# Fitting a nanobody to a Bsp6I family endonuclease

A phenylalanine sits among the beta strands that make up most of the site explored here. It belongs to the target, a Bsp6I family type II restriction endonuclease from Mycoplasmatota, of which the sequence below may be one domain.

Target sequence: MQTSSFRRRKRRCNLKRWKKIQIKGTSNFNTDLTSFGPRSEFDILEFLRLDIDEDKFYCYRIDIDDLKKIMVNEKESFHAKHSTGQRPRFSIIKKIIIPKDCKEYAIIDLNTGEVIKS

Starting binder, a nanobody of 115 residues: EVQLVESGGGLVQAGESLRLSCAASGSISSVIGMGWYRQPPGKQREGVAAIYGETHIRYAESVKGRFAISKANAKNTVYLQMNSLRPEDTAVYYCKVTDLGPNYWGQGTQVTVSS

Predicted starting complex, target first:
Amino acid sequence: MQTSSFRRRKRRCNLKRWKKIQIKGTSNFNTDLTSFGPRSEFDILEFLRLDIDEDKFYCYRIDIDDLKKIMVNEKESFHAKHSTGQRPRFSIIKKIIIPKDCKEYAIIDLNTGEVIKS
Amino acid sequence: EVQLVESGGGLVQAGESLRLSCAASGSISSVIGMGWYRQPPGKQREGVAAIYGETHIRYAESVKGRFAISKANAKNTVYLQMNSLRPEDTAVYYCKVTDLGPNYWGQGTQVTVSS
């Protein structure tokens, strides 16, 4: 009696592992000039966008795979500069948040300390 | 989960200094920031100072130039140096860790500033 092979259902097995988080913040809502260390290793950028009028941080999460594709200037991607030991420096607001219509995943009320998740 | 232990409060005279410390322990997988909040007698809790990420620091206007927040990452500890204390700084001071999960608050430490 022969044991037949089983059709394997594709399963997304999310093995538990630690994500390395890089946190960057702004001093205002409309502008930034965010820089990254030449060999900094991280999986997720947590971007804290300050709204000084509301006294709140608007929190954005950007995966490293998406960040790698961003052109930091006319000729160079984030990946190209970062992987060759340079310091990418550019506006996250102007290059990512606004063009991609990113939505905050959380808001931190700086007066109360509350975190409101979207 | 995170546990917070505050210390350094007490009774001082106006013009004197105090240093608060807050040690965080436990599993910190998504900490966005650490900071200090205070609740003056009969008033709502208000923000004092916070540090987000490694270097983004915010102060309440009423404490700018007098208070300084700092962080010792190797010890998961945040400090609040309080100089030139005034009677209106009298409050219970709370340490807070801002996390993607539940917010974590310390038990509070009383700071009383007499004139």
């Amino acid at each position: 009696m022969q044991t037949s092979s089983f059709r394997r259902r594709k399963r997304r097995c999310n093995l538990k592992r630690w994500k390395k988080i890089q946190i960057k913040g702004t001093s205002n809502f409309n502008t930034d000039l965010t820089s990254f260390g030449p060999r900094s290793e991280f999986d997720i950028l947590e971007f804290l966008r300050l709204d000084i009028d509301e006294d709140k941080f608007y929190c954005y999460r950007i995966d490293i795979d998406d960040l790698k594709k961003i052109m930091v200037n006319e000729k160079e991607s984030f990946h190209a500069k970062h992987s060759t030991g340079q310091r990418p420096r550019f506006s996250i607001i102007k290059k990512i948040i606004i063009p991609k219509d990113c939505k905050e995943y959380a808001i931190i009320d700086l007066n109360t300390g509350e975190v409101i998740k979207s | 989960e995170v546990q917070l232990v505050e210390s350094g409060g007490g009774l001082v005279q106006a013009g004197e200094s105090l240093r608060l410390s807050c040690a965080a322990s436990g599993s910190i997988s998504s900490v966005i920031g650490m900071g200090w909040y205070r609740q003056p007698p009969g008033k709502q809790r208000e923000g004092v100072a916070a540090i987000y990420g490694e270097t983004h620091i915010r102060y309440a206007e009423s404490v700018k130039g007098r208070f300084a927040i700092s962080k010792a990452n190797a010890k998961n500890t945040v400090y609040l140096q309080m100089n030139s204390l005034r009677p209106e700084d009298t409050a219970v001071y709370y340490c807070k860790v801002t996390d993607l999960g539940p917010n974590y608050w310390g038990q509070g430490t009383q700071v009383t500033v007499s004139s």

Every structure and binding outcome here comes from computation rather than experiment. Residues are numbered sequentially along each chain, not by an antibody scheme. All mutations are in the binder, whose variable loops are CDR1, CDR2 and CDR3. Each round modifies the current lead, initially the starting nanobody, which has no reliably predicted position on the target.

## Round 1: p.Leu100Glu

Would p.Leu100Glu be a step backward for this binder? Yes, predicted binding worsens. A hydrophobic CDR3 side chain becomes acidic, but neither version docks reliably, so contacts cannot explain the decline. Leucine stays.

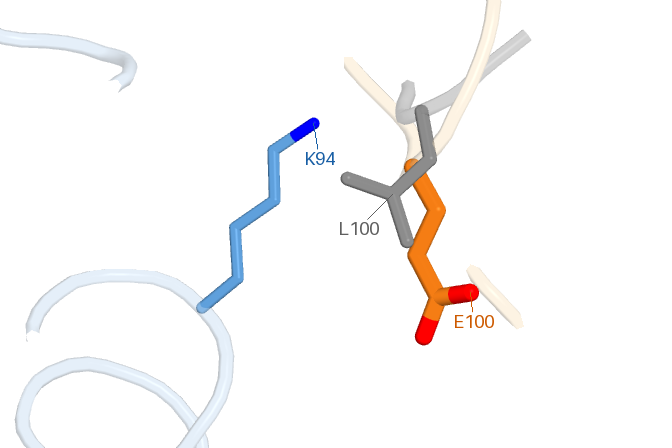
The p.Leu100Glu mutation near target Lys94, with the old side chain gray, the new one orange and target residues blue. Only one of the repeated predictions is pictured each time, with dashes for its possible hydrogen bonds; the discussion ignores those that don't recur across predictions.

## Round 2: p.Leu100Lys

True or false: p.Leu100Lys changes predicted binding very little? False; it deteriorates, and the lead is unchanged. The binder's placement remains uncertain. Since both charges fare worse at this CDR3 position, leucine's hydrophobic character may be useful there.

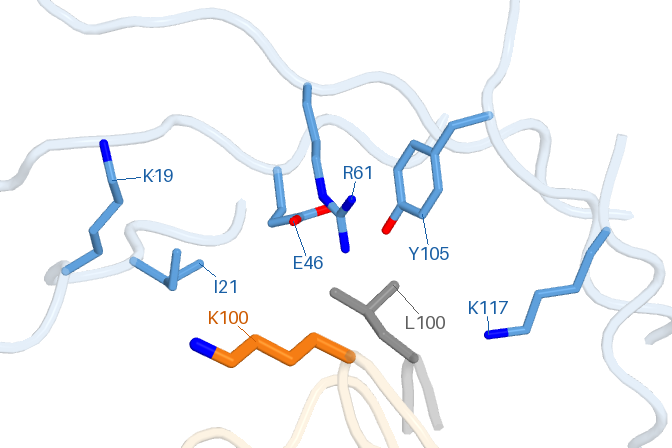
The p.Leu100Lys mutation with target Glu46, Tyr105 and Lys117.

## Round 3: p.Val31Asn/p.Tyr52Gln/p.His56Asn

Would p.Val31Asn/p.Tyr52Gln/p.His56Asn compromise the binder's hold? Yes, the modelled hold weakens, and the set is dropped. Polar amides replace a CDR1 valine and two CDR2 rings. Losing nonpolar surface may hurt, though no dependable pose supports that inference.

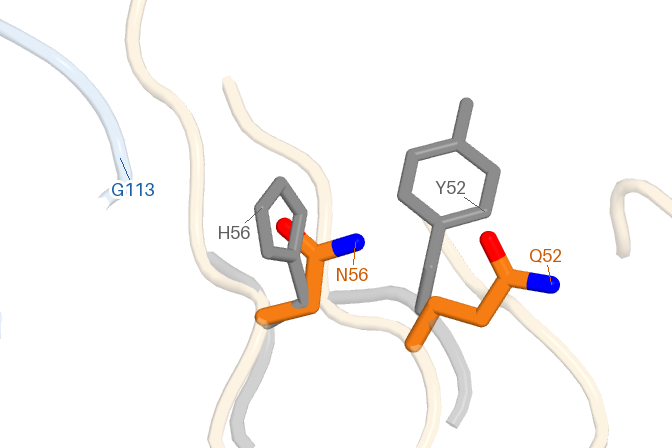
The p.Tyr52Gln/p.His56Asn mutations with target Gly113.

## Round 4: p.Gly53Leu/p.Arg58Glu/p.Thr98Asn

With p.Gly53Leu/p.Arg58Glu/p.Thr98Asn, would the complex be more or less stable? Less stable, by prediction, so the lead stands. CDR2 gains bulk and reverses a charge, while CDR3 gains an amide. Docking is too uncertain to show which matters.

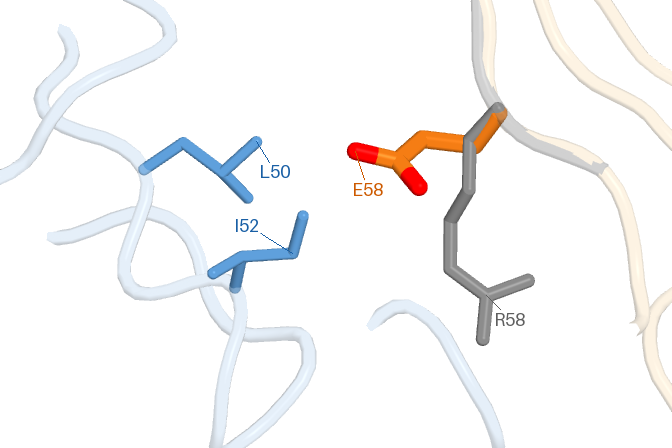
The p.Arg58Glu mutation with target Leu50 and Ile52.

## Round 5: p.Gly53Ser/p.Lys96Asp/p.Leu100Asp

Would p.Gly53Ser/p.Lys96Asp/p.Leu100Asp bind better or worse than the current lead? It is predicted to bind worse and is discarded. CDR2 gains a hydroxyl and CDR3 becomes markedly more acidic, with no trustworthy contacts to interpret.

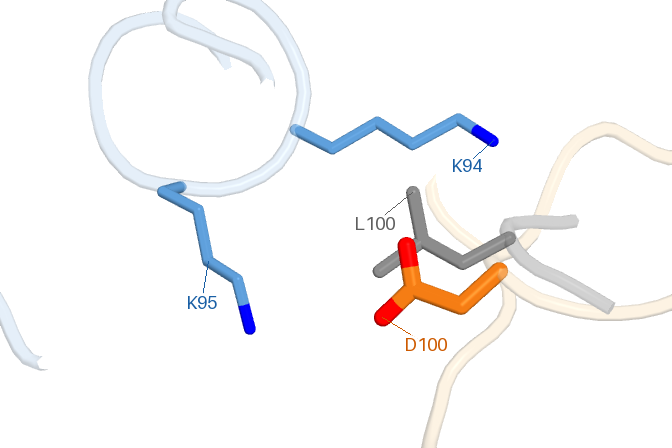
The p.Leu100Asp mutation with target Lys94 and Lys95.

## Round 6: p.Ser30Arg/p.Tyr52Ile/p.Arg58Tyr

How does p.Ser30Arg/p.Tyr52Ile/p.Arg58Tyr stack up against the current lead? Roughly level in computed binding, and it is not adopted. In effect, a positive charge moves from CDR2 to CDR1 and a tyrosine moves within CDR2, leaving the pose unresolved.

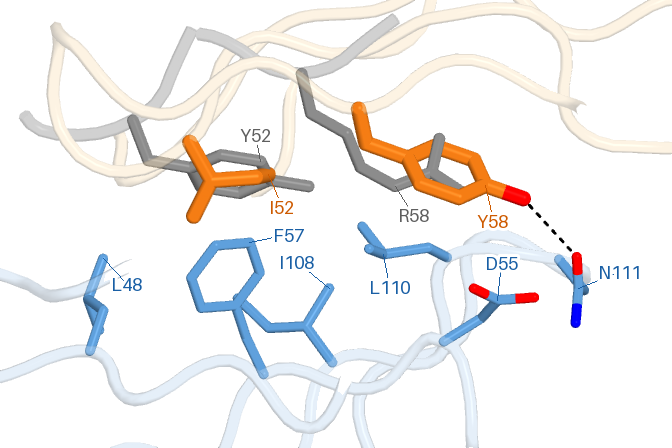
The p.Tyr52Ile/p.Arg58Tyr mutations with target Asp55, Phe57 and Leu110.

## Round 7: p.Ile32Arg/p.His56Tyr/p.Lys96Tyr

Would p.Ile32Arg/p.His56Tyr/p.Lys96Tyr be a step backward? Yes, modelled binding worsens, so the lead remains. CDR1 exchanges a hydrophobic residue for a charged one, and CDR2 and CDR3 each gain a tyrosine. No clear interface emerges to explain the loss.

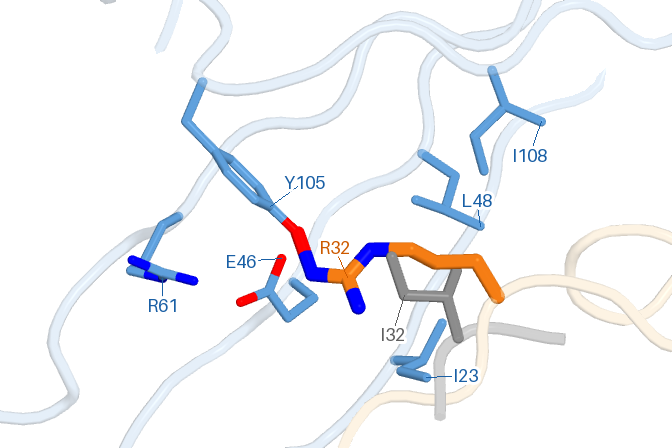
The p.Ile32Arg mutation with target Glu46, Leu48 and Ile108.

## Round 8: p.Ser29Leu/p.His56Thr/p.Gly101Arg

True or false: p.Ser29Leu/p.His56Thr/p.Gly101Arg changes predicted binding very little? True. A more hydrophobic CDR1, a smaller CDR2 side chain and an added CDR3 charge leave the placement undetermined. The starting design remains the lead.

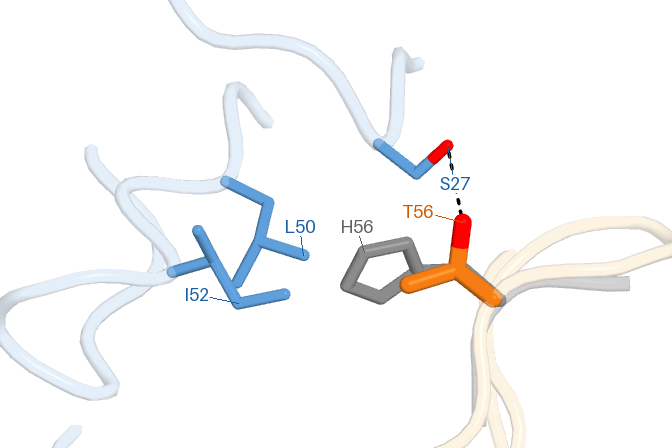
The p.His56Thr mutation with target Ser27, Leu50 and Ile52.

## Round 9: p.Tyr52Phe/p.Gly53Phe/p.His56Phe

Would p.Tyr52Phe/p.Gly53Phe/p.His56Phe compromise the binder's hold? Unlikely; the hold is predicted to tighten, and this becomes the current lead.

A credible pose now appears, with all three CDR2 phenylalanines engaged. Binder Phe52 rests against target Phe57 and Leu110. Binder Phe53 meets target Met1, Thr3, Ile23, Leu48 and Phe57, while binder Phe56 lies against target Ser27 and Leu50. Broad nonpolar rings plausibly suit this largely hydrophobic surface by shielding it from water, although no single mutation can take the credit.

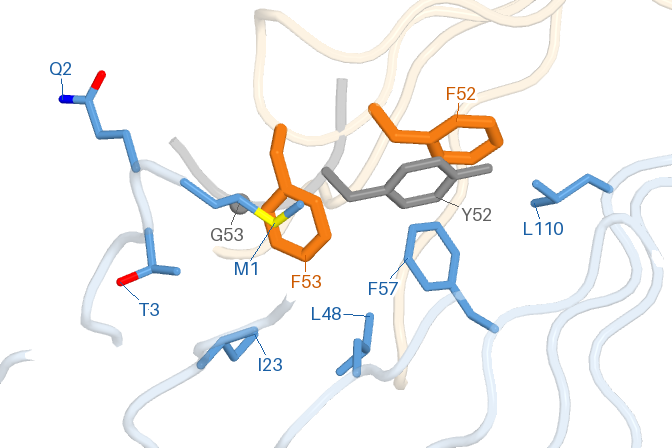
The p.Tyr52Phe/p.Gly53Phe mutations with target Ile23, Leu48, Phe57 and Leu110.

## Round 10: p.Phe53Thr/p.Asp99Gly/p.Leu100Tyr

With p.Phe53Thr/p.Asp99Gly/p.Leu100Tyr, would the complex be more or less stable? Less stable in the model, and the set is dropped.

In the lead, binder Phe53 covers the target patch around Ile23 and Leu48. In CDR3, Leu100 touches target Glu46 and Cys59, and Asp99 grazes target Val115. The variant no longer docks reliably. Losing the CDR2 ring is a plausible cause, but the CDR3 changes may contribute.

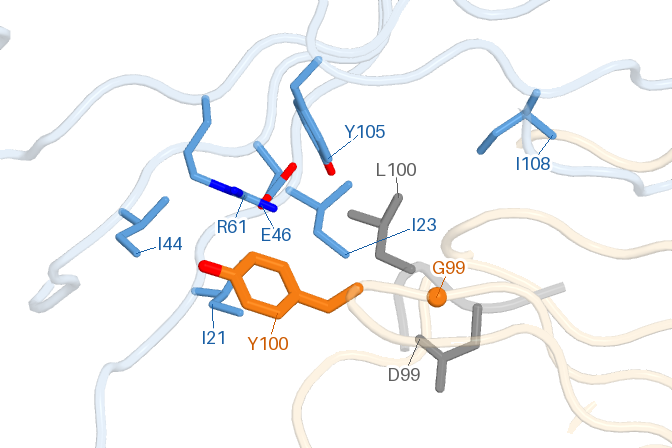
The p.Asp99Gly/p.Leu100Tyr mutations with target Glu46, Tyr105 and Ile108.

## Round 11: p.Ile32Leu

Would p.Ile32Leu bind better or worse than the current lead? Better, by prediction, and it is carried forward. This CDR1 side chain moves from target Leu48 to Ile108 as the pose shifts.

Binder Phe52 gains contact with target Ile108 and Gly113. In the binder's framework, Tyr37 switches its hydrogen bond from the backbone of target Leu110 to that of Gly113, where it previously packed, and Gly47 loses a backbone hydrogen bond to target Asn111. Leucine and isoleucine are equal in size, so the different branching probably lets the surfaces settle together differently.

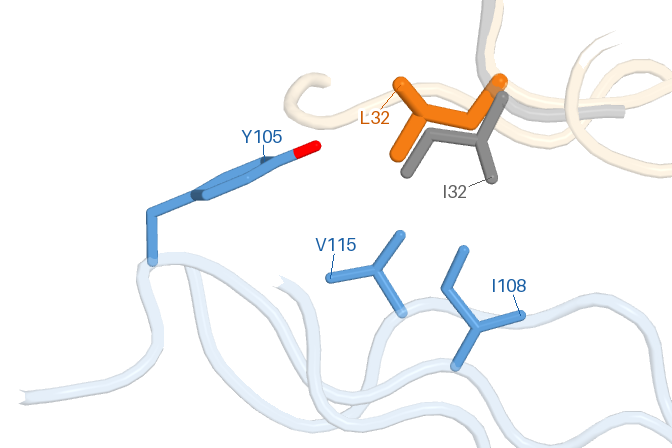
The p.Ile32Leu mutation with target Tyr105, Ile108 and Val115.

## Round 12: p.Ser30Asp/p.Glu54Ser/p.Thr55Gln

How does p.Ser30Asp/p.Glu54Ser/p.Thr55Gln stack up against the current lead? Ahead in predicted binding, so all three mutations are kept.

None of the old residues touches the target consistently. Now Asp30 in CDR1 forms a salt bridge with target Arg61, and Gln55 in CDR2 reaches target Ile23. Binder Ser54 stays unengaged, and binder Lys96 loses its packing against target Gly113. The charge pairing and glutamine's longer reach may both help, but their effects are not separated.

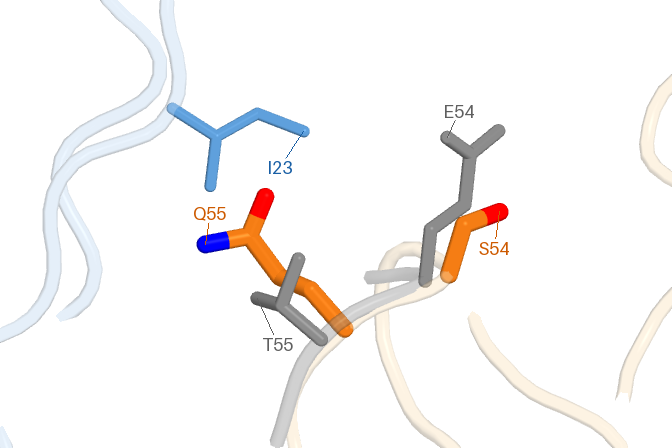
The p.Glu54Ser/p.Thr55Gln mutations with target Ile23.

## Round 13: p.Ile28Leu

Would p.Ile28Leu be a step backward? No, in predicted binding it is more like standing still, and isoleucine stays. Neither side chain makes lasting target contact from this CDR1 position, which probably explains why branching matters so little here.

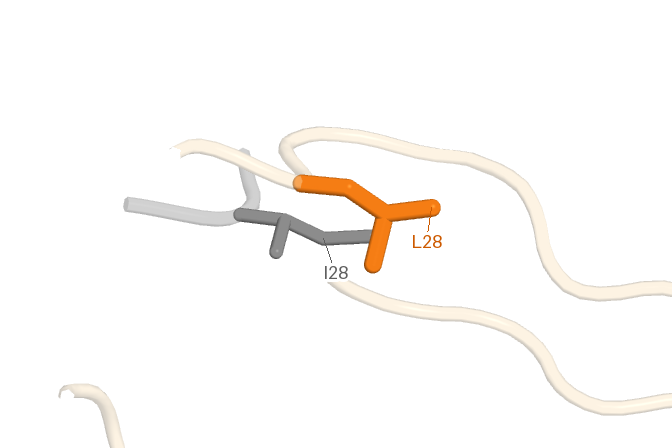
The p.Ile28Leu mutation, with no target residue near enough to draw.

## Round 14: p.Leu32Phe/p.Lys96Ala/p.Leu100Ile

True or false: p.Leu32Phe/p.Lys96Ala/p.Leu100Ile changes predicted binding very little? False; it deteriorates sharply, and the lead stands.

In the lead, binder Leu32 sits against target Ile108. From CDR3, Lys96 hydrogen-bonds to the backbone of target Gly113, and Leu100 contacts target Tyr105. The variant has no dependable pose. Alanine cannot supply lysine's side-chain hydrogen bond, and the other replacements may fit poorly, but the blame cannot be divided.

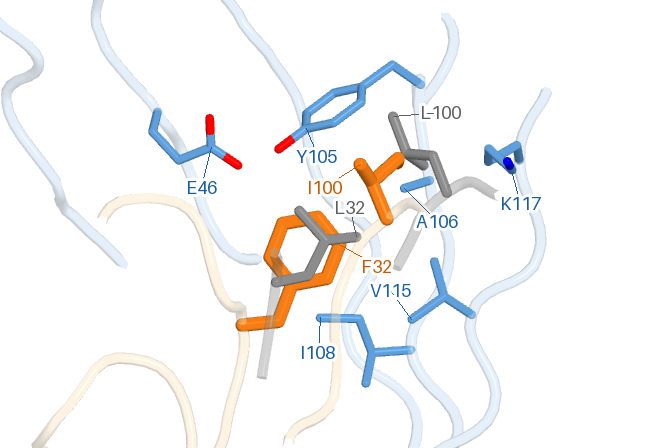
The p.Leu32Phe/p.Leu100Ile mutations with target Tyr105, Ile108 and Val115.

## Round 15: p.Ser29Gln/p.Thr98Ala/p.Gly101Glu

Would p.Ser29Gln/p.Thr98Ala/p.Gly101Glu compromise the binder's hold? Unlikely; the computed hold tightens, making this the current lead.

In CDR3, Thr98 packs against target Gly113 and hydrogen-bonds to its backbone, whereas Ala98 only brushes target Gly113 and Val115. Binder positions 29 in CDR1 and 101 in CDR3 lack steady contacts before and after. New packing appears elsewhere: binder Leu32, Arg58 and Leu100 meet target Val115, Asp55 and Lys117, respectively. The smaller alanine might permit a closer overall fit, though it is not tested alone.

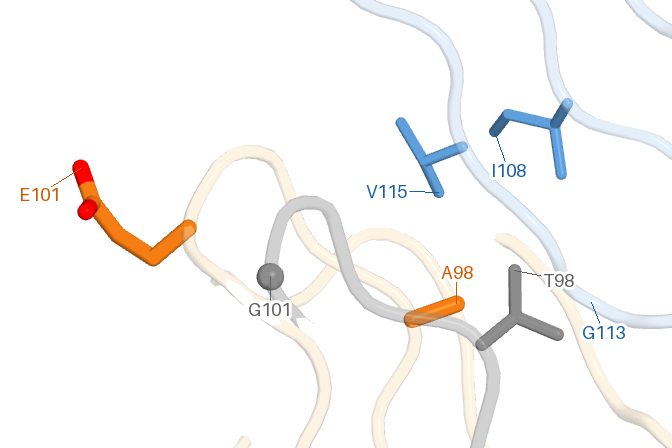
The p.Thr98Ala/p.Gly101Glu mutations with target Ile108, Gly113 and Val115.

## Round 16: p.Ser54Phe

With p.Ser54Phe, would the complex be more or less stable? Far less stable, by prediction, so serine stays.

This CDR2 serine has no regular target partner, while phenylalanine reaches target Thr3, Ser4, Gly25, Thr26 and Phe57. The pose shifts, binder Leu100 gains a backbone hydrogen bond to target Lys117, and binder Phe56 loses target Ile23. The extra ring may displace a better arrangement, but the contacts alone do not explain so large a loss.

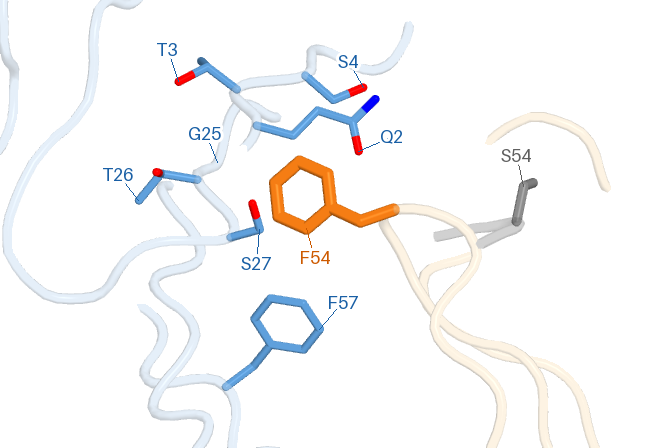
The p.Ser54Phe mutation with target Thr3, Ser4, Gly25, Thr26 and Phe57.

## Round 17: p.Leu32Ile/p.Phe52Gln/p.Asp99Phe

Would p.Leu32Ile/p.Phe52Gln/p.Asp99Phe bind better or worse than the current lead? Far worse in the model, and it is discarded.

The lead's Leu32 contacts target Ile108 and Val115, its Phe52 covers target Ile108, Leu110 and Gly113, and its Asp99 skims target Val115. The variant cannot be placed reliably. Undoing round 11 in CDR1 and offering a polar CDR2 amide to a hydrophobic patch could both hurt, as could the added CDR3 bulk.

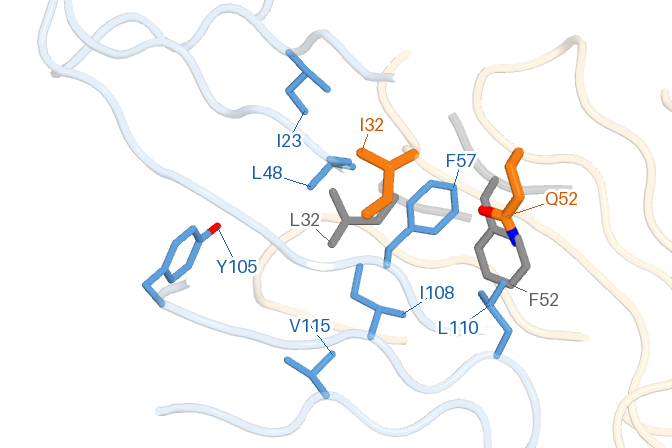
The p.Leu32Ile/p.Phe52Gln mutations with target Ile108, Leu110 and Val115.

## Round 18: p.Gln55Thr/p.Phe56Met/p.Arg58His

How does p.Gln55Thr/p.Phe56Met/p.Arg58His stack up against the current lead? Far behind in predicted binding, so these CDR2 mutations are dropped.

Binder Phe56 spans target Ile23, Gly25, Leu48 and Phe57; methionine keeps only Leu48 and adds target Met1 and Thr3. Histidine at binder position 58 retains target Leu110 but loses arginine's packing and salt bridge with target Asp55. Binder position 55 trades a faint touch on target Ile23 for packing against Thr3.

Elsewhere, binder Phe52 exchanges target Gly113 for Phe57, binder Tyr37 loses its hydrogen bond to the backbone of target Thr112, and binder Asn103 gains one to target Glu114. The lost ring coverage and charge pairing plausibly outweigh the gains.

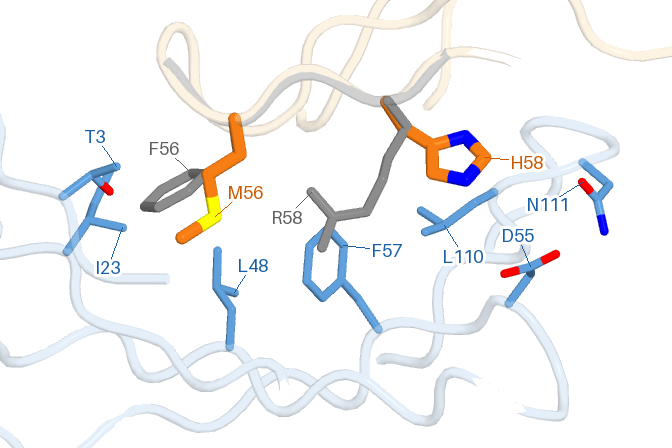
The p.Phe56Met/p.Arg58His mutations with target Leu48, Asp55, Phe57 and Leu110.

## Round 19: p.Leu32Ile/p.Arg58Asn/p.Asp99Leu

Would p.Leu32Ile/p.Arg58Asn/p.Asp99Leu be a step backward? Yes, predicted binding worsens greatly, and the lead is retained.

The pose becomes uncertain. Short, neutral asparagine cannot reproduce the CDR2 salt bridge to target Asp55. CDR1 also gives up the leucine resting on target Ile108 and Val115, and CDR3 loses a charge beside target Val115. Any of these may contribute.

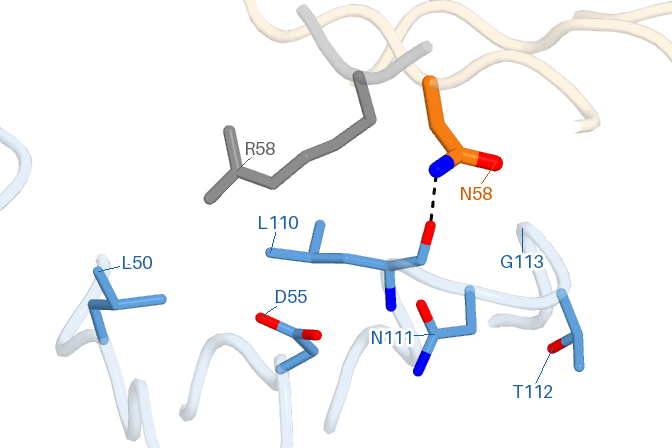
The p.Arg58Asn mutation with target Asp55, Leu110 and Asn111.

## The resulting design

The best design overall is the lead from round 15, which also carries the mutations of rounds 9, 11 and 12. It is predicted to bind far better than the start, with a confidently modelled interface.

Final sequence: EVQLVESGGGLVQAGESLRLSCAASGSIQDVLGMGWYRQPPGKQREGVAAIFFSQFIRYAESVKGRFAISKANAKNTVYLQMNSLRPEDTAVYYCKVADLEPNYWGQGTQVTVSS

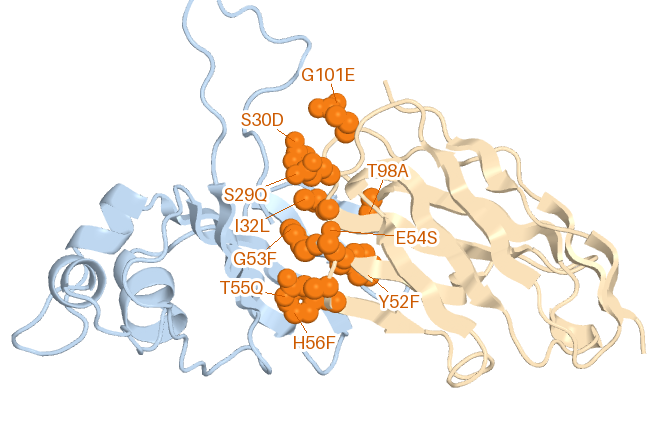
The whole final complex, with the target pale blue, the binder pale orange and side chains that differ from the start as orange spheres.

## What this target wants from a binder

The predictions favor nonpolar rings in CDR2 over the target's hydrophobic strands. Binder Phe52 covers target Ile108, Leu110 and Gly113; binder Phe53 covers target Ile23, Glu46, Leu48, Cys59 and Ile108; and binder Phe56 covers target Ile23, Gly25, Leu48 and Phe57. Binder leucines extend this surface, position 32 against target Ile108 and Val115, and position 100 against target Tyr105 and Lys117.

The favored design also has polar anchors. Binder Arg58 pairs with target Asp55, framework Tyr37 hydrogen-bonds to the backbone of target Thr112 and Gly113, and binder Lys96 bonds to the backbone of that same glycine.

The predictions argue most directly against isoleucine at binder position 32 and phenylalanine at 54, and, in the starting design, against either charge at 100. Sets that remove a CDR2 phenylalanine, Arg58 or Lys96 also fare worse once the interface has formed, although those losses are never isolated. Overall, the models favor well-fitted hydrophobic side chains with the polar anchors intact, and extra contacts do not by themselves improve predicted binding.